Side-chain edits at the interface between an antibody Fv and an HMA domain-containing protein

The starting design is an antibody Fv for which no reliable position on the target can be predicted. Its target is an HMA domain-containing protein from a Porphyromonadaceae bacterium, and the sequence used may represent a single domain. Nothing here has been tested in an assay; all structures and effects on binding are computed.

Target sequence: MQKSIYHIEKMDCPSEEQLIRMKLEPMEGIQSLVFDLPGRTLEVYHTADADAILSALETLQLQSTRGGGFHHCRERGVPHIAVG

Starting design: VH: QVQLQQPGAELVKPGASVKLSCKASGYDFTYSIMHWVKQRPGRGLEWIGRIIPFNDRTAYNEKFKSKATLTVDKPSSTAYMALSSLTSADSAVYYCARDRLFGPVAMDYWGQGTTLTVSS VL: QAVVTQESALTTSPGETVTLTCRSSTGAVTGGDLANWVQEKPDHLFTGLIGGTSKRVPGVPARFSGSLIGDKAALTITGGQTEDEAIYFCALHDSGLWVFGGGTKLTVL

Predicted complex (target, then binder):
């Protein structure tokens, strides 16, 4: 059982947390995820390869967004606009 | 069963714009990723970009950043790629390809492709 | 600006094992490149085979396997069949972006 810590710059609201959970939780060898949204960190307890976990996270591109668009952190029923 | 339905062909004039569609069924469109790929005869495949319907986040190959715009319509489970300022170099077959989101596998199911012809 | 390089063509026979390779211009291919393999059959029919270097797409025959061999990603077809005649593309991931190789035409005689 290993622990890895990842920094995810665009992870600043619950909708990014949910997306990351959907990406990682079904992967073989993922035990648990611990999110710190203010710190933009994710702790992963795992037996899976840590580099494969990082690459899976990178497919979500939470470190950059296309110009002219807002990073839209929208929760159900509460609209707001954030640049993440 | 997963299906990605694309129109077979589009004929457009140089300088125009076109919006190519990809209608998805048989899976959870919102919690997925849709990729777009260009194929020209003898030139292989070029990855254009992808969009995540859940949050509308996009990523583009730098070559296509000023050419392509990816959008989705979640109620109809349809992905779109708009191509602007068309030239003969844009004549190609364009595919949409699904990524289930979870895990490291990308582009597991592909549409049949739309043949775009840019001609006077 | 990675360039992804594959053999242009390979020939095999039914029952034989053949290995296709995928190399990156930026260095050794690793598990972090999430190597994907896609098959194109003659009528522009594309099917994903493998992702994440070695993870087989559900429904893909067990004769297809993915691995890292030396500095390259590899697709191995163990006991190839005549219907495996196709073009095989690899794709490598870097920082949320994908690059396809030029494709390998596999002929089965």
């Amino acid at each position: 059982m290993q622990k890895s810590i990842y920094h995810i710059e665009k992870m600043d609201c619950p909708s990014e947390e949910q997306l990351i959970r959907m990406k990682l939780e079904p992967m073989e060898g993922i035990q648990s995820l611990v999110f710190d949204l203010p710190g933009r960190t994710l702790e992963v307890y795992h037996t899976a390869d840590a580099d494969a976990i990082l690459s899976a996270l990178e497919t979500l591109q939470l470190q950059s967004t296309r110009g002219g668009g807002f990073h839209h952190c929208r929760e159900r029923g509460v609209p707001h606009i954030a640049v993440g | 069963q997963v299906q990605l339905q694309q129109p077979g062909a589009e004929l457009v004039k140089p300088g125009a714009s076109v919006k190519l569609s990809c209608k998805a069924s048989g899976y959870d469109f919102t919690y997925s990723i849709m990729h777009w790929v260009k194929q020209r005869p003898g030139r292989g495949l070029e990855w254009i970009g992808r969009i995540i319907p859940f949050n509308d986040r996009t990523a583009y190959n730098e070559k296509f950043k000023s050419k392509a715009t990816l959008t989705v319509d979640k109620p109809s489970s349809t992905a779109y790629m708009a191509l602007s300022s068309l030239t003969s170099a844009d004549s190609a077959v364009y595919y949409c390809a699904r990524d289930r989101l979870f895990g490291p596998v990308a582009m597991d199911y592909w549409g049949q492709g739309t043949t775009l012809t840019v001609s006077s | 600006q990675a360039v992804v390089t594959q053999e242009s063509a390979l020939t095999t026979s039914p029952g034989e094992t053949v290995t296709l390779t995928c190399r990156s211009s930026t260095g050794a291919v690793t598990g972090g490149d999430l190597a994907n393999w896609v098959q194109e059959k003659p009528d522009h029919l594309f099917t994903g085979l493998i992702g994440g270097t070695s993870k087989r797409v559900p429904g893909v025959p067990a004769r297809f396997s993915g691995s890292l061999i030396g500095d390259k990603a590899a697709l191995t077809i163990t006991g190839g069949q005549t219907e495996d005649e196709a073009i095989y593309f690899c794709a490598l991931h870097d920082s949320g972006l994908w690059v396809f190789g030029g494709g390998t035409k596999l002929t089965v005689l």

Residues are numbered sequentially along each chain, without an antibody numbering scheme. Each mutant is made from, and compared with, the best design so far, called the baseline.

(1) Heavy-chain Leu101Tyr, in CDR-H3, is combined with light-chain Gly32Lys, in CDR-L1. Neither original residue has assignable contacts, since the starting pose is uncertain. The mutant is a better predicted binder and becomes the baseline. Light-chain Lys32 lies against target Asp51 and hydrogen-bonds through its backbone to target Ser55, while heavy-chain Tyr101 finds no consistent partner. This points to the lysine as the useful edit, although the pair alone cannot establish that.

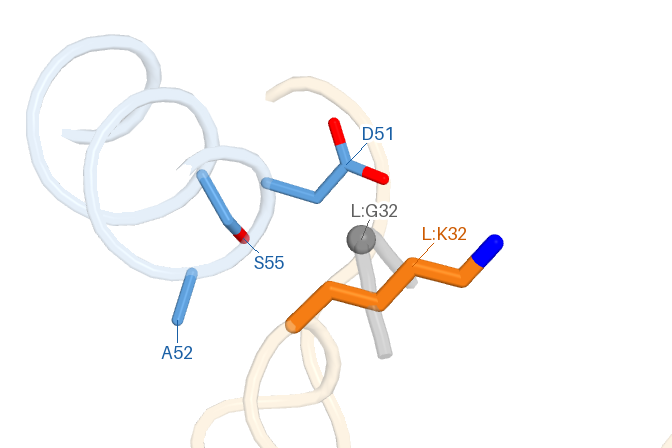
Light-chain Gly32Lys beside target Asp51, Ala52 and Ser55, with the old residue in gray, the new one in orange and the target residues in blue. Each close-up shows one of several predicted models, with close polar atoms joined by dashes; the discussion ignores those that don't recur across predictions.

(2) Heavy-chain Tyr101Val replaces the unengaged tyrosine with a small, branched side chain. Computed binding goes up, and the edit is kept. Val101 sits against target Met22 and Lys23, and neighbouring heavy-chain Phe102 now reaches target Pro26, although heavy-chain Asp99 loses its salt bridge to Lys23. A compact hydrophobic residue probably lets the loop settle against this helix.

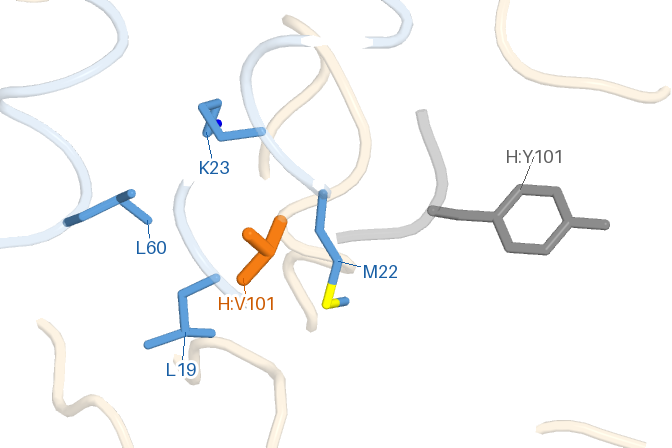
Heavy-chain Tyr101Val near target Leu19, Met22, Lys23 and Leu60, with the old binder laid onto the new pose.

(3) Heavy-chain Tyr31Gly/Phe102Val alters two aromatics: Tyr31 in CDR-H1 covers target Gln18, Leu19 and Met22, and Phe102 touches target Pro26. The mutant is predicted to bind more weakly, so the baseline stands. Gly31 only grazes Met22, whereas Val102 still meets Pro26, and the heavy-chain Val101 backbone gains a hydrogen bond to target Lys23. Loss of the tyrosine's broad contact is the likelier cost, though the edits are not separated.

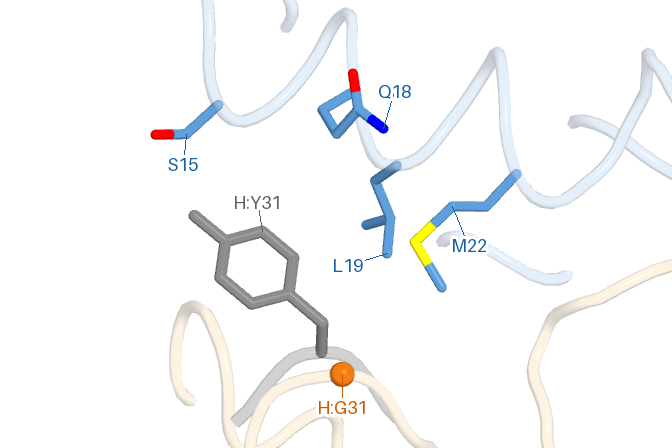
Heavy-chain Tyr31Gly with target Ser15, Gln18, Leu19 and Met22.

(4) In heavy-chain Arg100Lys/Val101Glu, the outgoing arginine only brushes target Met22, while the valine rests on Met22 and Lys23. This pair is inferior by the score and is dropped. Lys100 remains marginal, and Glu101 scarcely reaches target Pro26. Heavy-chain contacts rearrange: Ile33 and Ile52 take over target Met22 and Leu19 from Tyr31 and Phe54, Asp99 regains its salt bridge, and Phe102 leaves Pro26. A carboxylate may be poorly suited to the valine's largely nonpolar site.

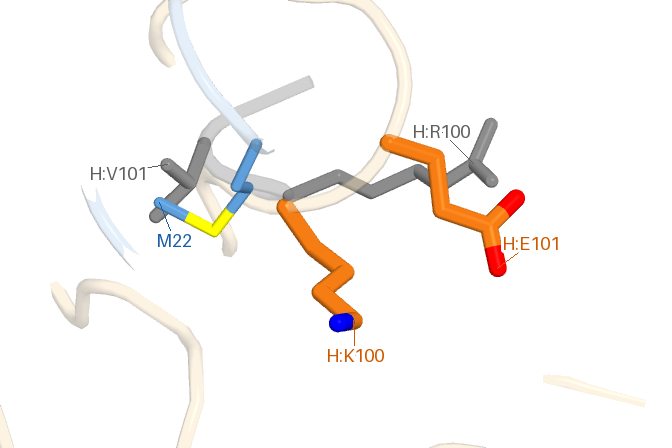
Heavy-chain Arg100Lys/Val101Glu near target Met22, with the old binder laid onto the new pose.

(5) Heavy-chain Arg100Leu/Val101Leu changes the same residues, one at the edge of target Met22 and the other against Met22 and Lys23. Computed binding goes down, and neither edit is retained. Leu100 has no stable contact, and Leu101 keeps Met22 but not Lys23. Hydrophobicity alone therefore seems insufficient at position 101, although removing the arginine may also contribute.

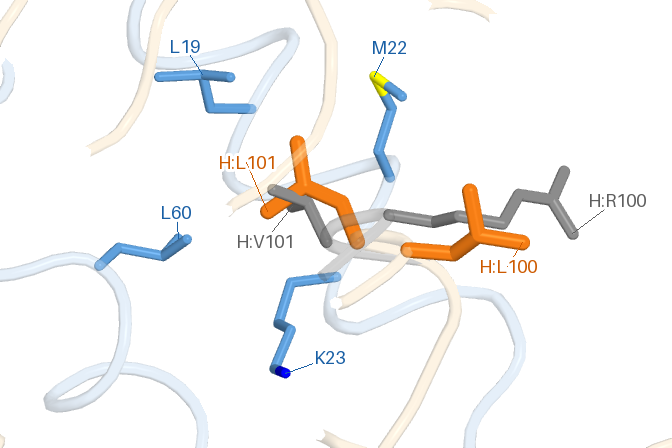
Heavy-chain Arg100Leu/Val101Leu with target Leu19, Met22, Lys23 and Leu60.

(6) Light-chain His93Leu changes a CDR-L3 residue that hydrogen-bonds to target Ser55 and lies along Ser55, Glu58 and Thr59. The result is a poorer predicted binder, and histidine stays. Leucine still touches Ser55 and Thr59 but gives up Glu58 and the hydrogen bond. Elsewhere, heavy-chain Arg50 shifts its hydrogen bond from the backbone of target Thr59 to that of Leu60, and heavy-chain Phe54 leaves target Leu19. New links from heavy-chain Arg57 to target Glu16 and from light-chain Gly96 to target Gln61 apparently fail to replace the polar ring's contribution.

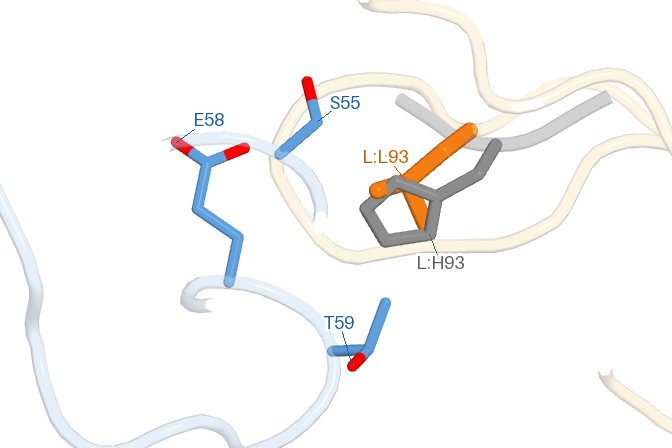
Light-chain His93Leu against target Ser55, Glu58 and Thr59.

(7) Heavy-chain Phe102Trp enlarges the ring that rests on target Pro26. The mutant is predicted to bind more tightly and is carried forward. Trp102 preserves the proline contact, and light-chain Lys55 in CDR-L2 gains a hydrogen bond to the Pro26 backbone. Aromatic faces pair well with proline rings, and the broader indole may seat this target loop where both chains can engage it.

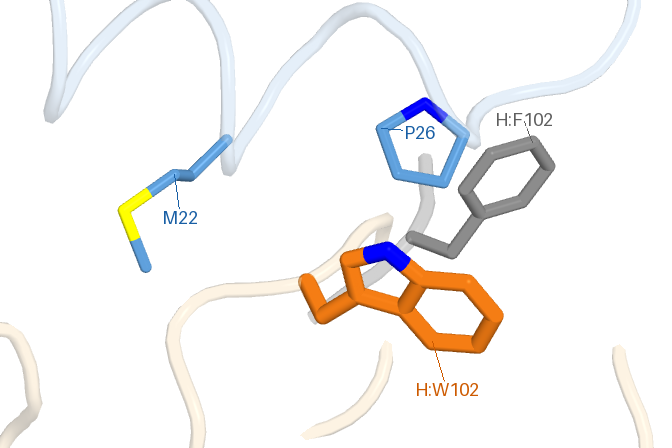
Heavy-chain Phe102Trp beside target Met22 and Pro26.

(8) Heavy-chain Asp99Pro replaces a CDR-H3 residue that makes only glancing contact with target Lys23. Computed binding goes down sharply, and the baseline is unchanged. The Fv can no longer be placed reliably. So small a contact does not explain the loss; proline, which restricts the backbone and lacks an amide hydrogen, may distort the loop.

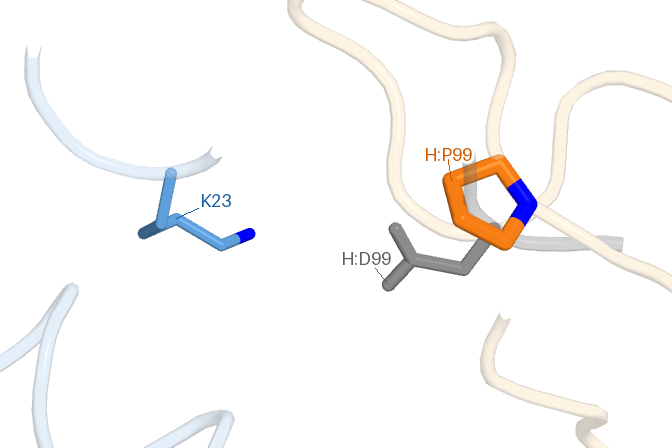
Heavy-chain Asp99Pro near target Lys23, with the mutant laid onto the earlier design's pose.

(9) Light-chain Leu34Arg puts a charge in CDR-L1, where leucine contacts target Ser55 and Ala56. The mutant is far inferior by the score and is set aside. No dependable pose emerges, so the arginine's contacts are unknown. A long, charged side chain is plausibly hard to accommodate against these small helical residues.

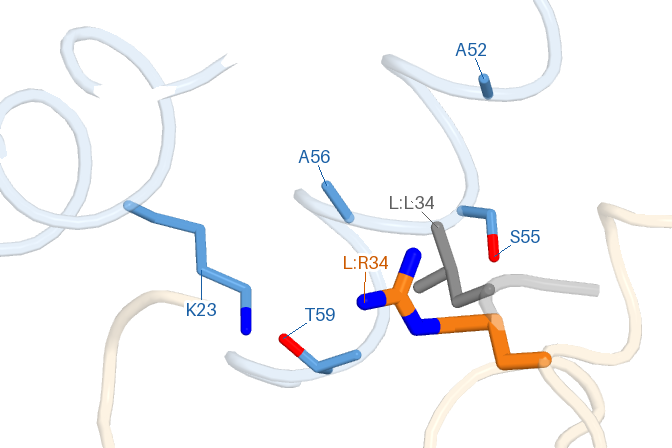
Light-chain Leu34Arg with target Lys23, Ala52, Ser55, Ala56 and Thr59.

(10) Light-chain Lys32Gly restores the starting residue where lysine touches target Asp51 and bonds through its backbone to target Ser55. This reversion is a much poorer predicted binder, so lysine remains. Glycine keeps the backbone bond but loses Asp51, and the hydrogen bonds from light-chain Lys55 to target Pro26 and from light-chain His93 to target Ser55 disappear. The single edit isolates the value of the lysine side chain, which probably complements the acidic Asp51 and steadies the light chain's placement.

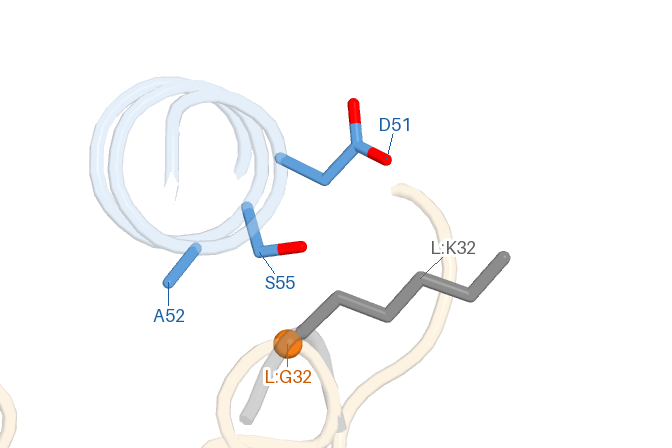
Light-chain Lys32Gly beside target Asp51, Ala52 and Ser55.

(11) Heavy-chain Tyr31Phe accompanies light-chain Leu34Asn. The tyrosine spans target Gln18, Leu19 and Met22, and the leucine meets target Ser55 and Ala56. The mutant is predicted to bind much more weakly and is discarded. Its position on the target is unresolved. Either the missing hydroxyl or a polar amide in the leucine's place could be responsible, as could both.

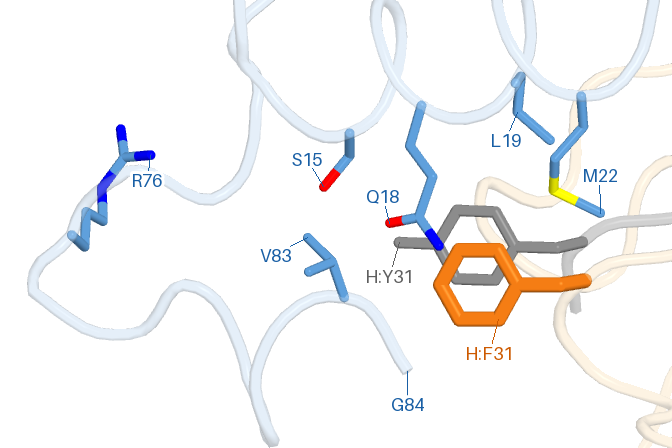
Heavy-chain Tyr31Phe with target residues including Ser15, Gln18, Leu19 and Met22.

(12) Heavy-chain Val101Leu is paired with light-chain Gly96Asp. In this baseline the valine contacts target Leu19, Met22 and Lys23, while the CDR-L3 glycine skims target Glu58 and Gln61. Computed binding falls steeply, and both edits are left behind. There is no trustworthy pose to inspect. Aspartate may crowd the loop or repel Glu58, but leucine at position 101 also features in the weaker mutant 5 and could share the cost.

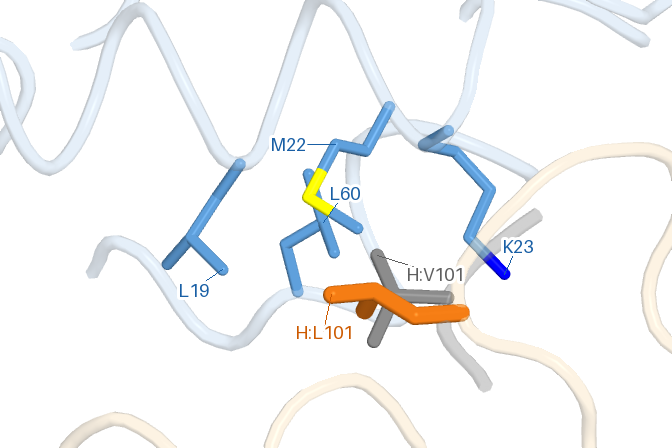
Heavy-chain Val101Leu among target Leu19, Met22, Lys23 and Leu60.

(13) Light-chain Leu34Phe/Ser95Ala changes the leucine on target Ser55 and Ala56, together with a serine lightly touching target Glu58 and Gln61. By the score the mutant is far inferior, and the baseline holds. Again the Fv has no well-defined placement. Arginine, asparagine and phenylalanine at position 34 all accompany large losses, suggesting a need for leucine's size and aliphatic character, though only arginine is tested alone.

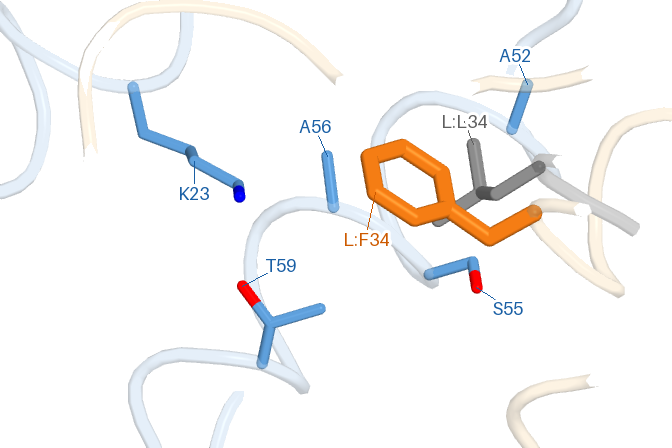
Light-chain Leu34Phe with target Lys23, Ala52, Ser55, Ala56 and Thr59.

(14) Heavy-chain Arg50Met, in CDR-H2, comes with light-chain Gly31Ser. The arginine hydrogen-bonds to the backbone of target Thr59 and leans on target Gln61; the glycine just reaches target Ala52. This mutant is superior by the score and becomes the baseline. Met50 retains the Gln61 contact, and Ser31 lightly touches target Asp49 and Ala52. The backbones of light-chain Ser95 and Gly96 gain hydrogen bonds to target Glu58 and Gln61, respectively. The smaller, neutral methionine may let CDR-L3 approach more closely, but neither edit can be credited alone.

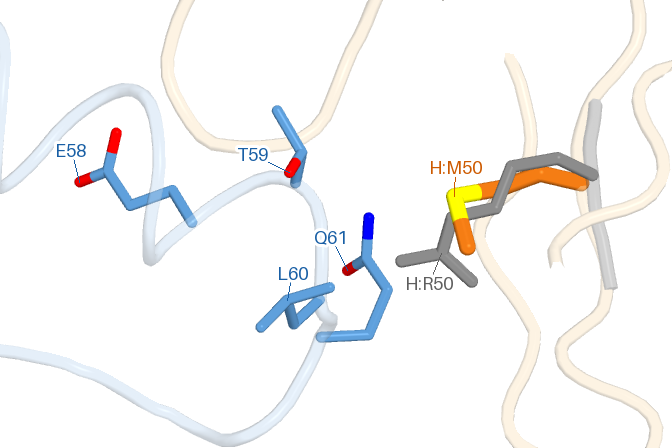
Heavy-chain Arg50Met beside target Glu58, Thr59, Leu60 and Gln61.

(15) Heavy-chain Val101Gln introduces a longer, polar side chain where valine lies on target Met22 and Lys23. Predicted binding is weaker, and valine is retained. Gln101 holds Lys23 but loses Met22, and light-chain Lys55 loses its bond to target Pro26, although heavy-chain Phe54 gains target Leu19. Together with the tyrosine, glutamate and leucine variants, this suggests that the site prefers a residue both compact and nonpolar.

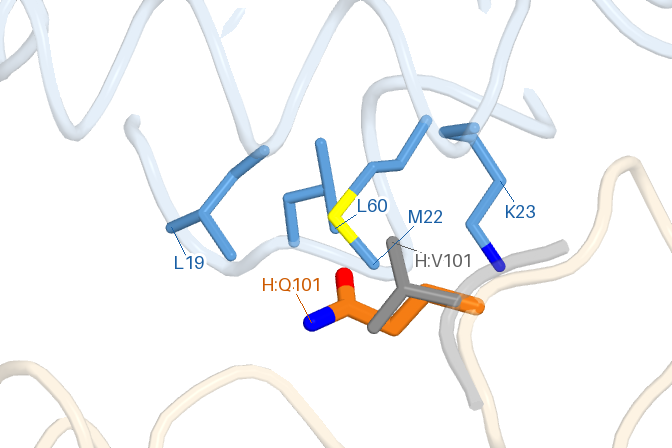
Heavy-chain Val101Gln among target Leu19, Met22, Lys23 and Leu60.

(16) Heavy-chain Gly103Pro is combined with light-chain Ser95Gly. The glycine's backbone hydrogen-bonds to the backbone and side chain of target Lys23, and the serine's backbone bonds to target Glu58. The mutant is a far poorer predicted binder and is not adopted. Gly95 keeps its bond, whereas Pro103 trades the Lys23 bonds for contact with target Pro26 and Met27. Heavy-chain Trp102 moves from Pro26 to target Met22, heavy-chain Tyr31 leaves target Leu19, and light-chain Lys55 exchanges its Pro26 bond for a salt bridge with target Glu28. Proline cannot donate a backbone hydrogen bond and probably reseats the loop, despite a new bond from heavy-chain Val101 to Lys23; an effect of Gly95 is not excluded.

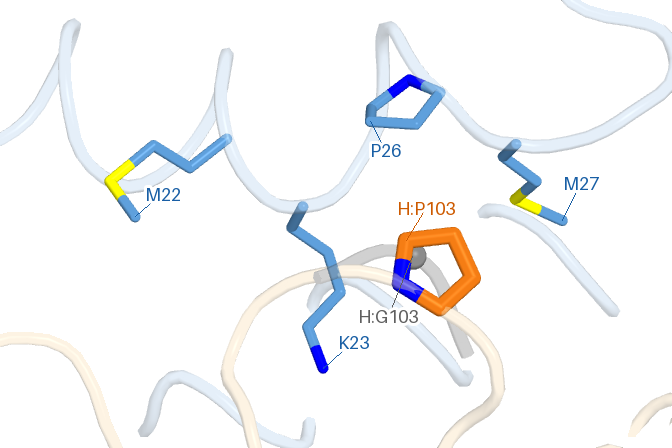
Heavy-chain Gly103Pro with target Met22, Lys23, Pro26 and Met27.

The best design overall is mutant 14, which differs from the start by heavy-chain Arg50Met/Leu101Val/Phe102Trp and light-chain Gly31Ser/Gly32Lys. It is a far better predicted binder than the starting Fv, and its interface is modelled with confidence.

Final design: VH: QVQLQQPGAELVKPGASVKLSCKASGYDFTYSIMHWVKQRPGRGLEWIGMIIPFNDRTAYNEKFKSKATLTVDKPSSTAYMALSSLTSADSAVYYCARDRVWGPVAMDYWGQGTTLTVSS VL: QAVVTQESALTTSPGETVTLTCRSSTGAVTSKDLANWVQEKPDHLFTGLIGGTSKRVPGVPARFSGSLIGDKAALTITGGQTEDEAIYFCALHDSGLWVFGGGTKLTVL

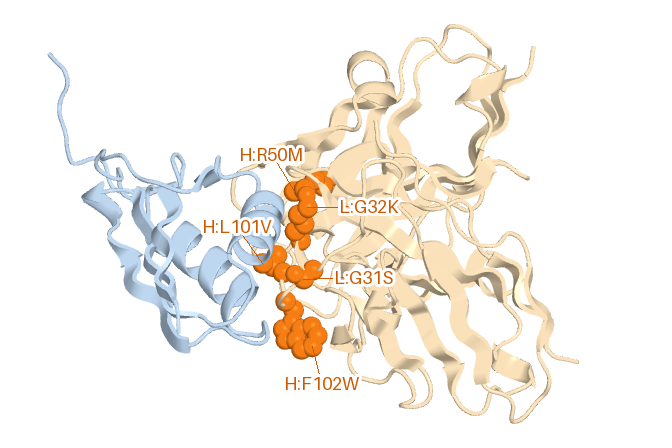
The whole final complex, with the target in pale blue, the binder in pale orange and the side chains that differ from the start as orange spheres.

The predictions favor a binder that engages two target helices and the loops following them. Along target Ser15 to Met27, the heavy chain does most of the work. Its preferred residues are tyrosine at 31, which covers the helix and hydrogen-bonds to Ser15 in the final model, a compact valine at 101 against target Met22 and Lys23, and a large aromatic at 102 against target Pro26. Glycine at heavy-chain 103 offers its backbone to Lys23, and light-chain Lys55 adds a bond to the Pro26 backbone.

Along target Asp51 to Gln61, the predictions favor light-chain lysine at 32 beside Asp51, leucine at 34 against target Ser55, and a hydrogen-bonding histidine at 93. The backbones of light-chain 95 and 96 engage target Glu58 and Gln61, with heavy-chain Met50 alongside, although the methionine is supported only jointly with light-chain Ser31.

The predictions disfavor proline at heavy-chain 99, bulky or polar residues at heavy-chain 101, and, in the light chain, glycine at 32, arginine at 34 and leucine at 93. Paired edits argue less firmly against proline at heavy-chain 103, replacement of heavy-chain Tyr31, other substitutes for light-chain Leu34, and an acid at light-chain 96.